Scientist: How does a nanobody grip a site where charged side chains and serine hydroxyls lie among hydrophobic patches? Polar groups that give up water need new partners.

The target is a DUF1318 domain-containing protein: MIRWAGLLLAAVAGAAVAQGAYFDARAAGQVGERFDGYLGYTQVQPSPRARAQTETINIRRRALYSDLAQRRGASPSEVGITAGCTLLGRVAVGESYMLADGQWRRRSAGQPAPVPDYCTGG

The starting nanobody is: EVQLVESGGGLVQPGGSLTLSCAASGFISSLDWFAWYRQAPGKKRELVAGIFLSGSKIYMDSVKGRFTISRDNAKNSVYLQMNSLRAEDTAVYYCAAKPEGSINMDYWGQGTLVTVSS

Modelled complex:
């Protein structure tokens, strides 16, 4: 159901080595998904290398959201928040996420993925 | 530089209606998204509704069917029509806006109090 996720996965395949530090920081809860489709840092900053890789991902996401918004007559934030619904659905147990209230949380064991109620079409 | 000013808060009976207004100063065409947030005493601030430059809207489930967000770009204004108000809607309501290209909500109003007496 998420056509943008396919594009993101294709773009990431060639950068697997460069993403190692980012994946470690994500697993440690230092970098997490925001409701608006961008990565953010929790209170503890990751290493400079993980930060640079995370910023590279955000620059790519911003370009993608702007391009899709232009093609579809949407706004970049609308595309980002829509992508955020999918990305929040992929937050693993132990990973950090931030909902629209701006507060960082960590997904706990037994908690379903932190998809906001406006994402489910209800 | 954009400044947001809310108005229209007040005391209302359960089941009543109220319209909140948010006037934006400055150049509104650079603003990608407007939202209404609320914060009840002792609770975290939460998103209530949002409206994008495209006209698309989002609502949290607890207000769907009762609240309507709208924008008037010619008047640089955003509105929240609140119908069928309940005690749990009591909160300070904040207008917020995000410029295109920003990763954070950059502009916030000072808030307007809505009290639903029960």
């Amino acid at each position: 159901m998420i056509r943008w996720a396919g594009l993101l996965l294709a773009a990431v395949a060639g950068a697997a080595v460069a993403q190692g530090a980012y994946f470690d920081a994500r697993a440690a809860g230092q970098v997490g998904e925001r409701f608006d489709g961008y990565l953010g840092y929790t209170q503890v900053q990751p290493s400079p290398r993980a930060r640079a890789q995370t910023e590279t991902i955000n620059i790519r996401r911003r370009a993608l959201y702007s391009d899709l918004a232009q093609r579809r007559g949407a706004s970049p934030s609308e595309v980002g928040i829509t992508a955020g619904c999918t990305l929040l659905g992929r937050v693993a147990v132990g990973e950090s996420y931030m909902l629209a209230d701006g507060q960082w949380r960590r997904r706990s064991a037994g908690q379903p993925a932190p998809v906001p109620d406006y994402c489910t079409g209800g | 530089e954009v400044q947001l000013v809310e108005s229209g808060g007040g005391l209302v009976q359960p089941g009543g209606s109220l319209t909140l207004s948010c006037a934006a100063s400055g150049f509104i065409s650079s603003l990608d998204w407007f939202a209404w947030y609320r914060q009840a005493p002792g609770k975290k601030r939460e998103l209530v509704a949002g409206i994008f430059l495209s006209g698309s809207k989002i609502y949290m489930d607890s207000v769907k069917g009762r609240f309507t967000i709208s924008r008037d770009n010619a008047k640089n204004s955003v509105y929240l029509q609140m119908n069928s108000l309940r005690a749990e809607d009591t909160a300070v309501y904040y207008c917020a806006a995000k410029p295109e290209g920003s990763i954070n909500m950059d502009y916030w109003g000072q808030g307007t109090l809505v009290t639903v007496s029960s």

Colleague: The structures and binding effects are all computed, and would take experiments to confirm. Numbering is sequential along each chain, without an antibody scheme. Each step is compared with the best design so far, the reference.

Scientist: Is D32A/F52L in the binder enhancing, neutral or detrimental?

Colleague: Strongly detrimental, by prediction. In CDR1, D32 hydrogen-bonds to target S75 and S77; in CDR2, F52 rests against the target helix at S77, E78 and I81. The variant loses both carboxylate and ring and has no reliable pose, so neither substitution can be singled out.

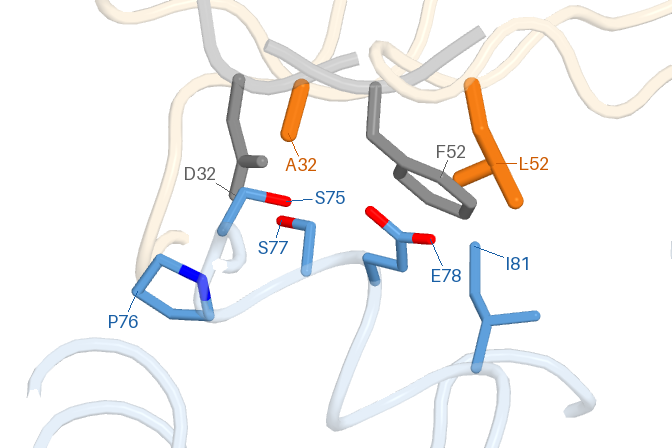
D32A/F52L near target S75, S77, E78 and I81, with old side chains gray, new ones orange and target residues blue. The close-ups each come from a single predicted structure, whose polar contacts are dashed; the text counts only contacts that most of the models share.

Scientist: Would W33M/S56F be a gain or a loss?

Colleague: A large predicted loss, with no dependable placement. Binder W33 lies against target S77 and I81, and binder S56 hydrogen-bonds to target E78. Phenylalanine cannot make that bond, though either substitution could be responsible.

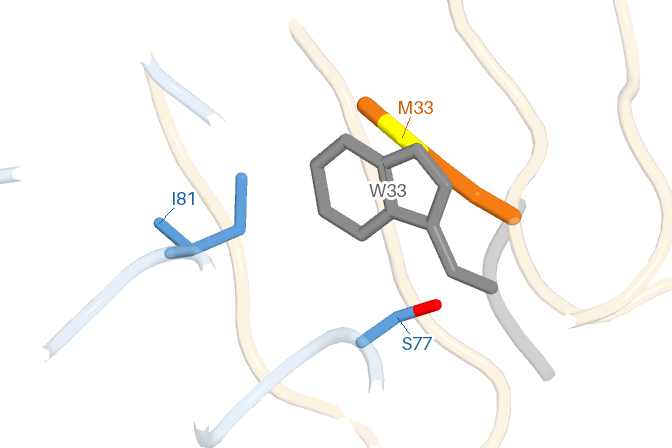
W33M beside target S77 and I81.

Scientist: Does W33M alone cost us anything?

Colleague: Yes, predicted binding falls. Methionine still touches target S77 and I81, and binder K98 gains a hydrogen bond to S77, but the slimmer side chain may cover the helix less well. The milder loss suggests S56F adds harm in the pair.

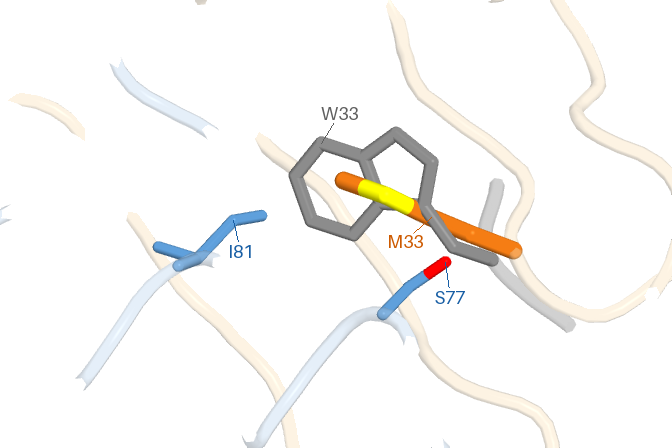
W33M with target S77 and I81.

Scientist: Up, down or flat for F52H?

Colleague: Sharply down in the prediction, without a trustworthy pose. Histidine keeps a ring but is smaller and more polar, probably a poorer neighbour for target I81.

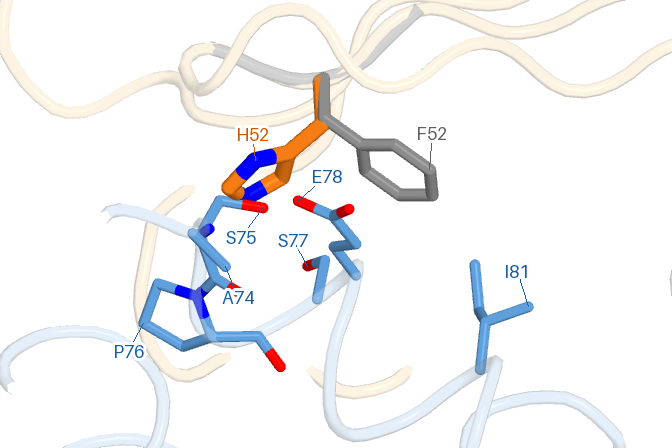
F52H laid onto the reference pose, near target S77, E78 and I81.

Scientist: Would K98R make a stronger or weaker candidate?

Colleague: Stronger, as modelled, and it becomes the reference. This CDR3 position keeps its salt bridge to target D36, despite now approaching the positive target R34, and binder I103 gains contact with target R62. Arginine's broad guanidinium may meet the carboxylate more favorably.

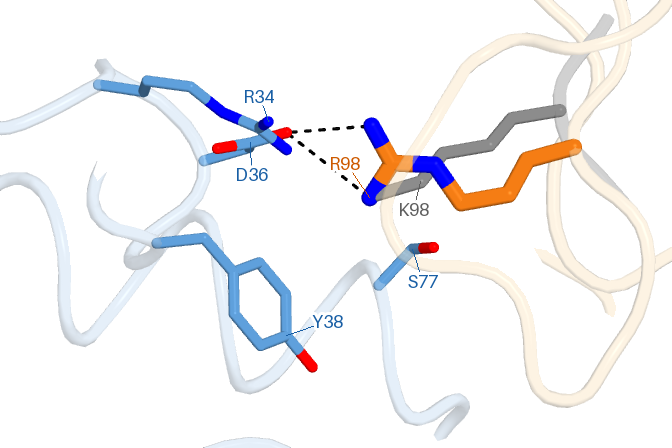
K98R among target R34, D36, Y38 and S77.

Scientist: Your verdict on L53S: tighter, looser or the same?

Colleague: Tighter, by prediction, so it joins K98R in the reference. Both side chains at this CDR2 position only graze target S75, and the contacts don't explain the gain.

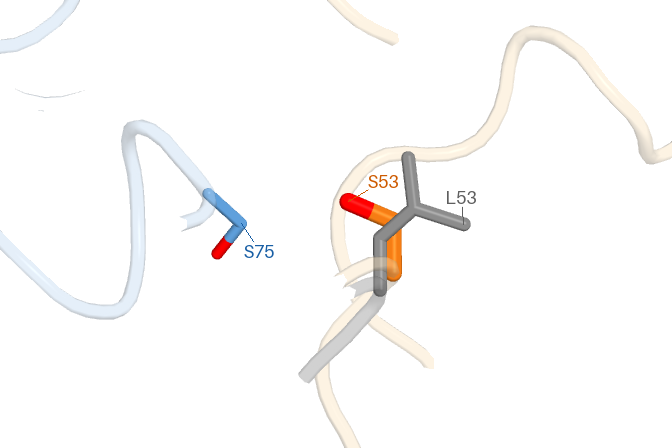
L53S beside target S75.

Scientist: How would you classify D32Y?

Colleague: Highly detrimental to computed affinity. Aspartate hydrogen-bonds to target S75 and S77, including the S77 backbone, and touches P76. Tyrosine yields no convincing pose. A small, negative acceptor probably suits the start of this helix, where backbone amides typically need partners.

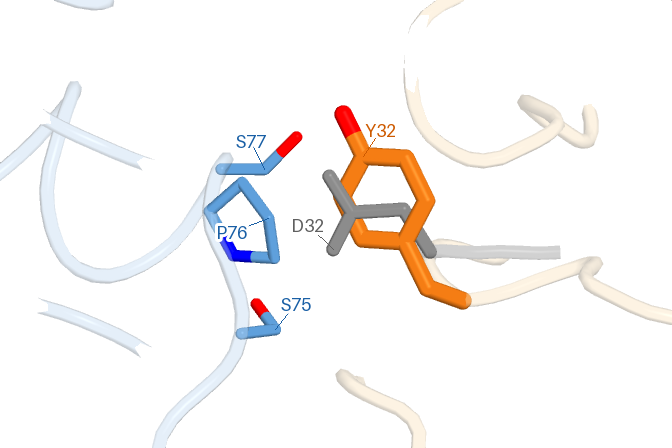
D32Y laid onto the reference pose, near target S75, P76 and S77.

Scientist: Is W33T a gain or a loss?

Colleague: A large modelled loss. Tryptophan in this reference covers target F35, S77 and I81. Threonine offers only a hydrogen bond to S77, and binder D32 loses contact with target P76. That bond apparently cannot replace the nonpolar packing.

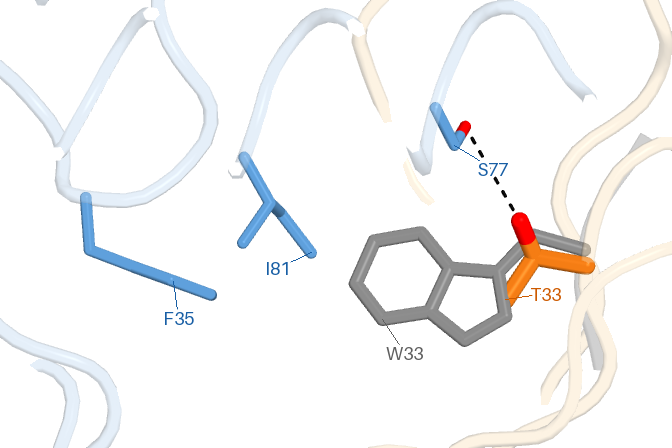
W33T near target F35, S77 and I81.

Scientist: Is there any cost to R98S?

Colleague: Yes, a heavy predicted one. Arginine pairs with target D36 and, in this reference, hydrogen-bonds to target S77. Serine merely brushes S77. Easing the repulsion from target R34 seems poor compensation for the lost charge pair and reach.

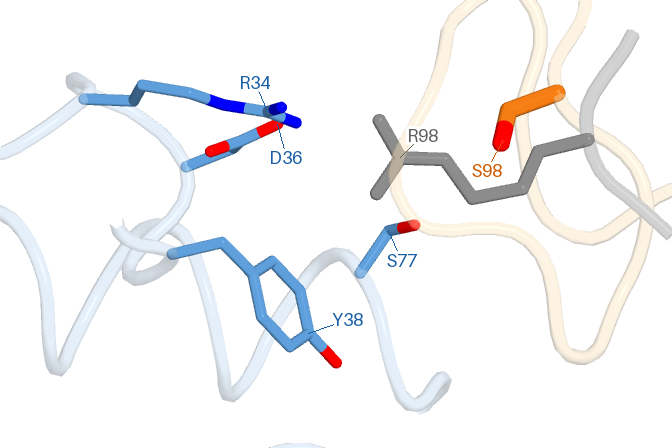
R98S among target R34, D36, Y38 and S77.

Scientist: Does binding go up, down or stay flat with F52V/I103L?

Colleague: Far down, as computed, with no reliable pose. Binder I103 bonds through its backbone to target R34 and nestles against Y38, N58 and R62. Leucine shifts the branching there, while valine removes the ring at 52; their effects can't be separated.

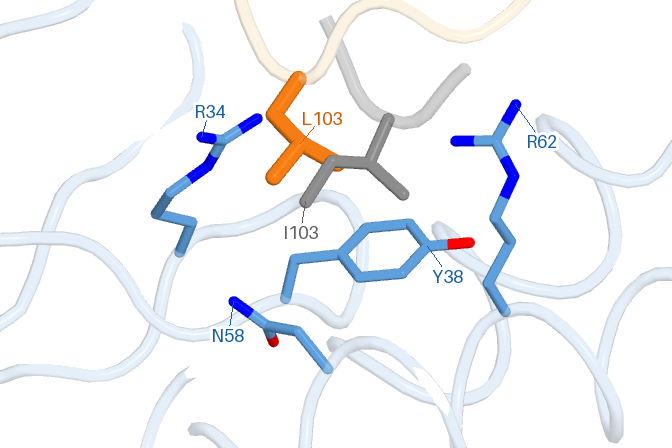
I103L among target R34, Y38, N58 and R62.

Scientist: Is F52K a stronger or weaker candidate?

Colleague: Much weaker in the prediction, and it cannot be placed with confidence. Lysine might seem a partner for target E78, but a flexible, charged chain probably cannot reproduce the ring's fit across target S77, E78 and I81.

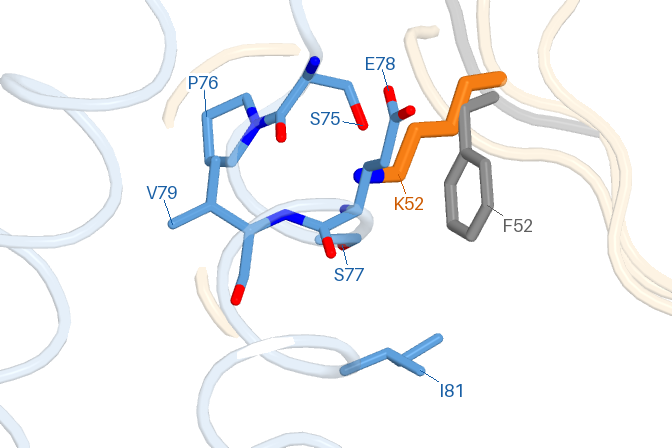
F52K laid onto the reference pose, near target S77, E78 and I81.

Scientist: Tighter, looser or the same with D32Q/F52N?

Colleague: Far looser, by prediction, with no settled pose. Glutamine is longer than the aspartate bonding to the target serines and lacks its charge, while asparagine replaces the ring against the helix with a small amide. Either could hurt.

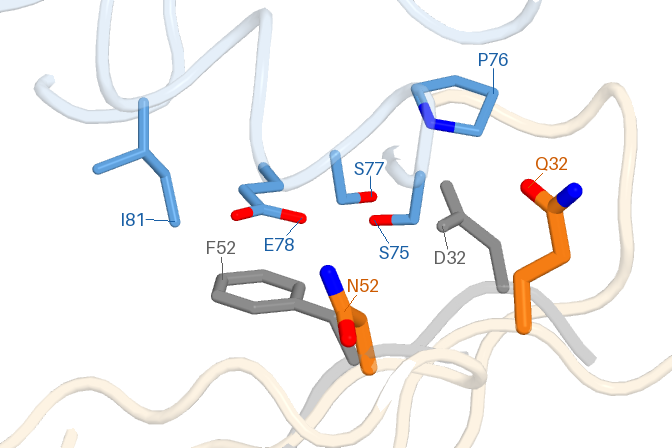
D32Q/F52N laid onto the reference pose, near target S75, S77, E78 and I81.

Scientist: Is F34V/R98A enhancing, neutral or detrimental?

Colleague: Strongly detrimental, as modelled. Alanine loses the bonds to target D36 and S77. Binder E46 also parts from target D101, and binder I103 from target N58. Binder position 34 has no persistent target contact either way, so R98S makes arginine's removal the likelier cause, without proving it.

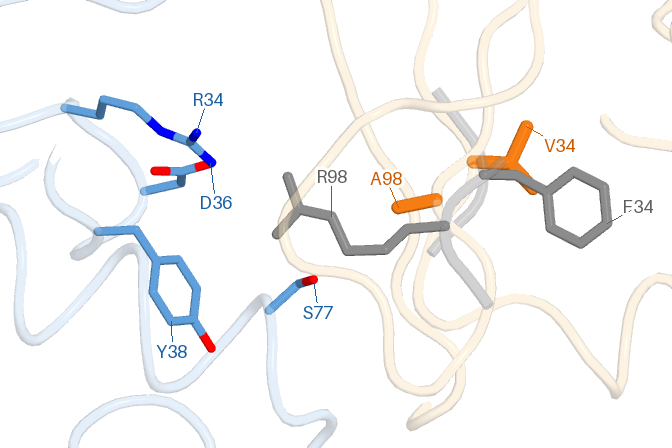
F34V/R98A with target R34, D36, Y38 and S77.

Scientist: Gain or loss for F52Q/R98Y?

Colleague: A large computed loss, leaving the pose uncertain. Glutamine gives up the ring against the target helix, and tyrosine cannot form the salt bridge to target D36. Both may contribute.

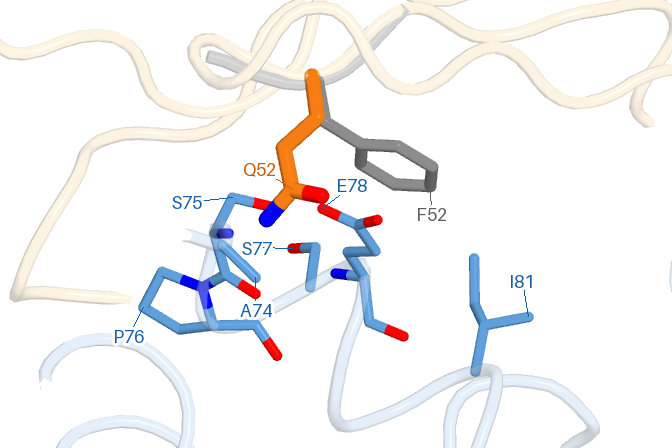
F52Q laid onto the reference pose, near target S77, E78 and I81.

Scientist: Does I103P cost us binding?

Colleague: Yes, a great deal in the prediction. Proline still touches target Y38 but loses N58, R62 and the backbone bond to R34, perhaps because it lacks an amide hydrogen and constrains CDR3. The binder framework also loses contacts: E46 with target D101, and L47 with target F35 and A100.

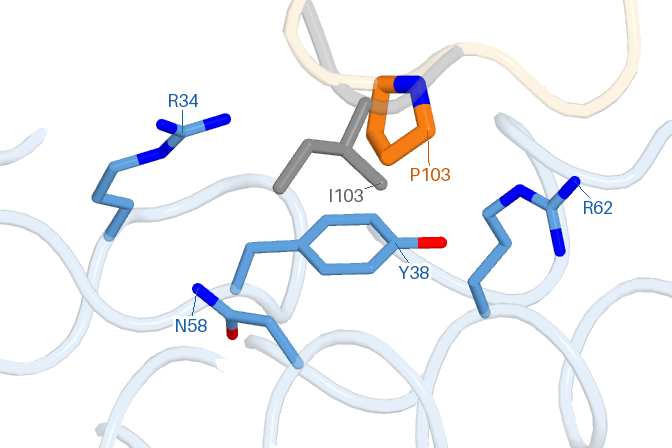
I103P among target R34, Y38, N58 and R62.

Scientist: Up, down or flat for F52H/I58L?

Colleague: Steeply down, as modelled, with no dependable pose. Binder I58 in CDR2 sits against target I81 and Y118. F52H alone already fares badly, so leucine offers no rescue, and its own effect is unknown.

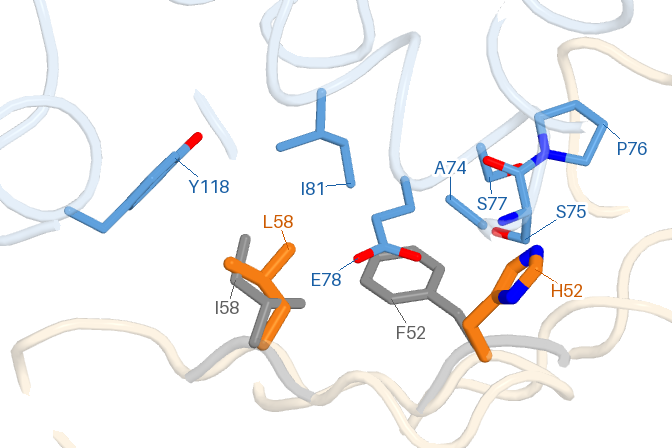
F52H/I58L laid onto the reference pose, near target S77, E78, I81 and Y118.

Scientist: Would W33M/F34V be stronger or weaker?

Colleague: Stronger, by prediction, and it becomes the reference. Methionine keeps contact with target S77 but gives up F35 and I81, and neither residue at binder position 34 steadily touches the target, so the contacts don't explain it. Valine might reposition CDR1 to suit methionine. However, the earlier W33M step also lacks K98R and L53S, so F34V cannot be given the credit.

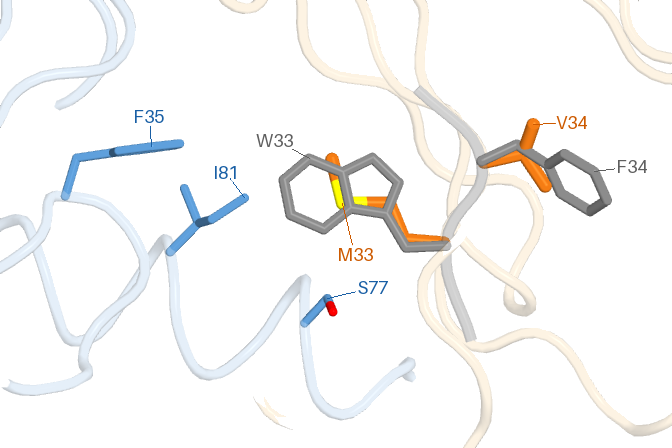
W33M/F34V with target F35, S77 and I81.

Scientist: Which design ranks best overall?

Colleague: The one carrying W33M/F34V/L53S/K98R, predicted to be far better than the start, with a confidently modelled interface.

Its sequence is: EVQLVESGGGLVQPGGSLTLSCAASGFISSLDMVAWYRQAPGKKRELVAGIFSSGSKIYMDSVKGRFTISRDNAKNSVYLQMNSLRAEDTAVYYCAARPEGSINMDYWGQGTLVTVSS

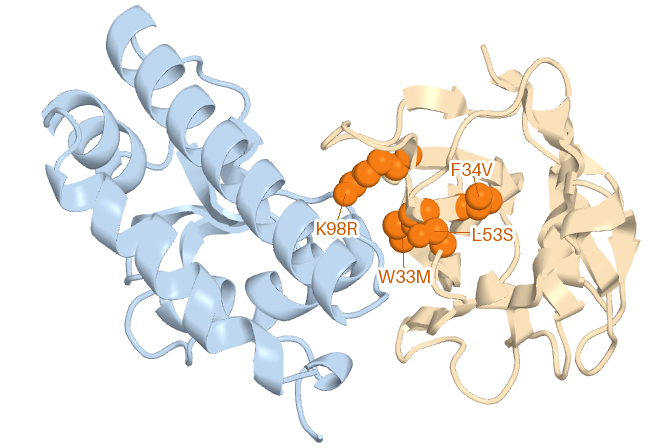
The final complex, with target pale blue, binder pale orange and side chains that differ from the start as orange spheres.

Scientist: What does this target want from a binder?

Colleague: The predictions favor a small, acidic side chain at binder 32 for target S75 and S77, and phenylalanine at 52 against the helix. In CDR3, they favor arginine at 98 for target D36, and isoleucine at 103, packing on target Y38, N58 and R62 with its backbone bonded to R34. Around these, the binder's S54 and S56 hydroxyls meet target E78, while its hydrophobic L47, I58 and M60 together cover target F35, I81, A100 and Y118.

Serine is preferred to leucine at binder 53. Position 33 seems to depend on context, with methionine favored only alongside V34, S53 and R98. The predictions argue against threonine at 33, tyrosine at 32, polar or charged residues at 52, short side chains at 98 and proline at 103.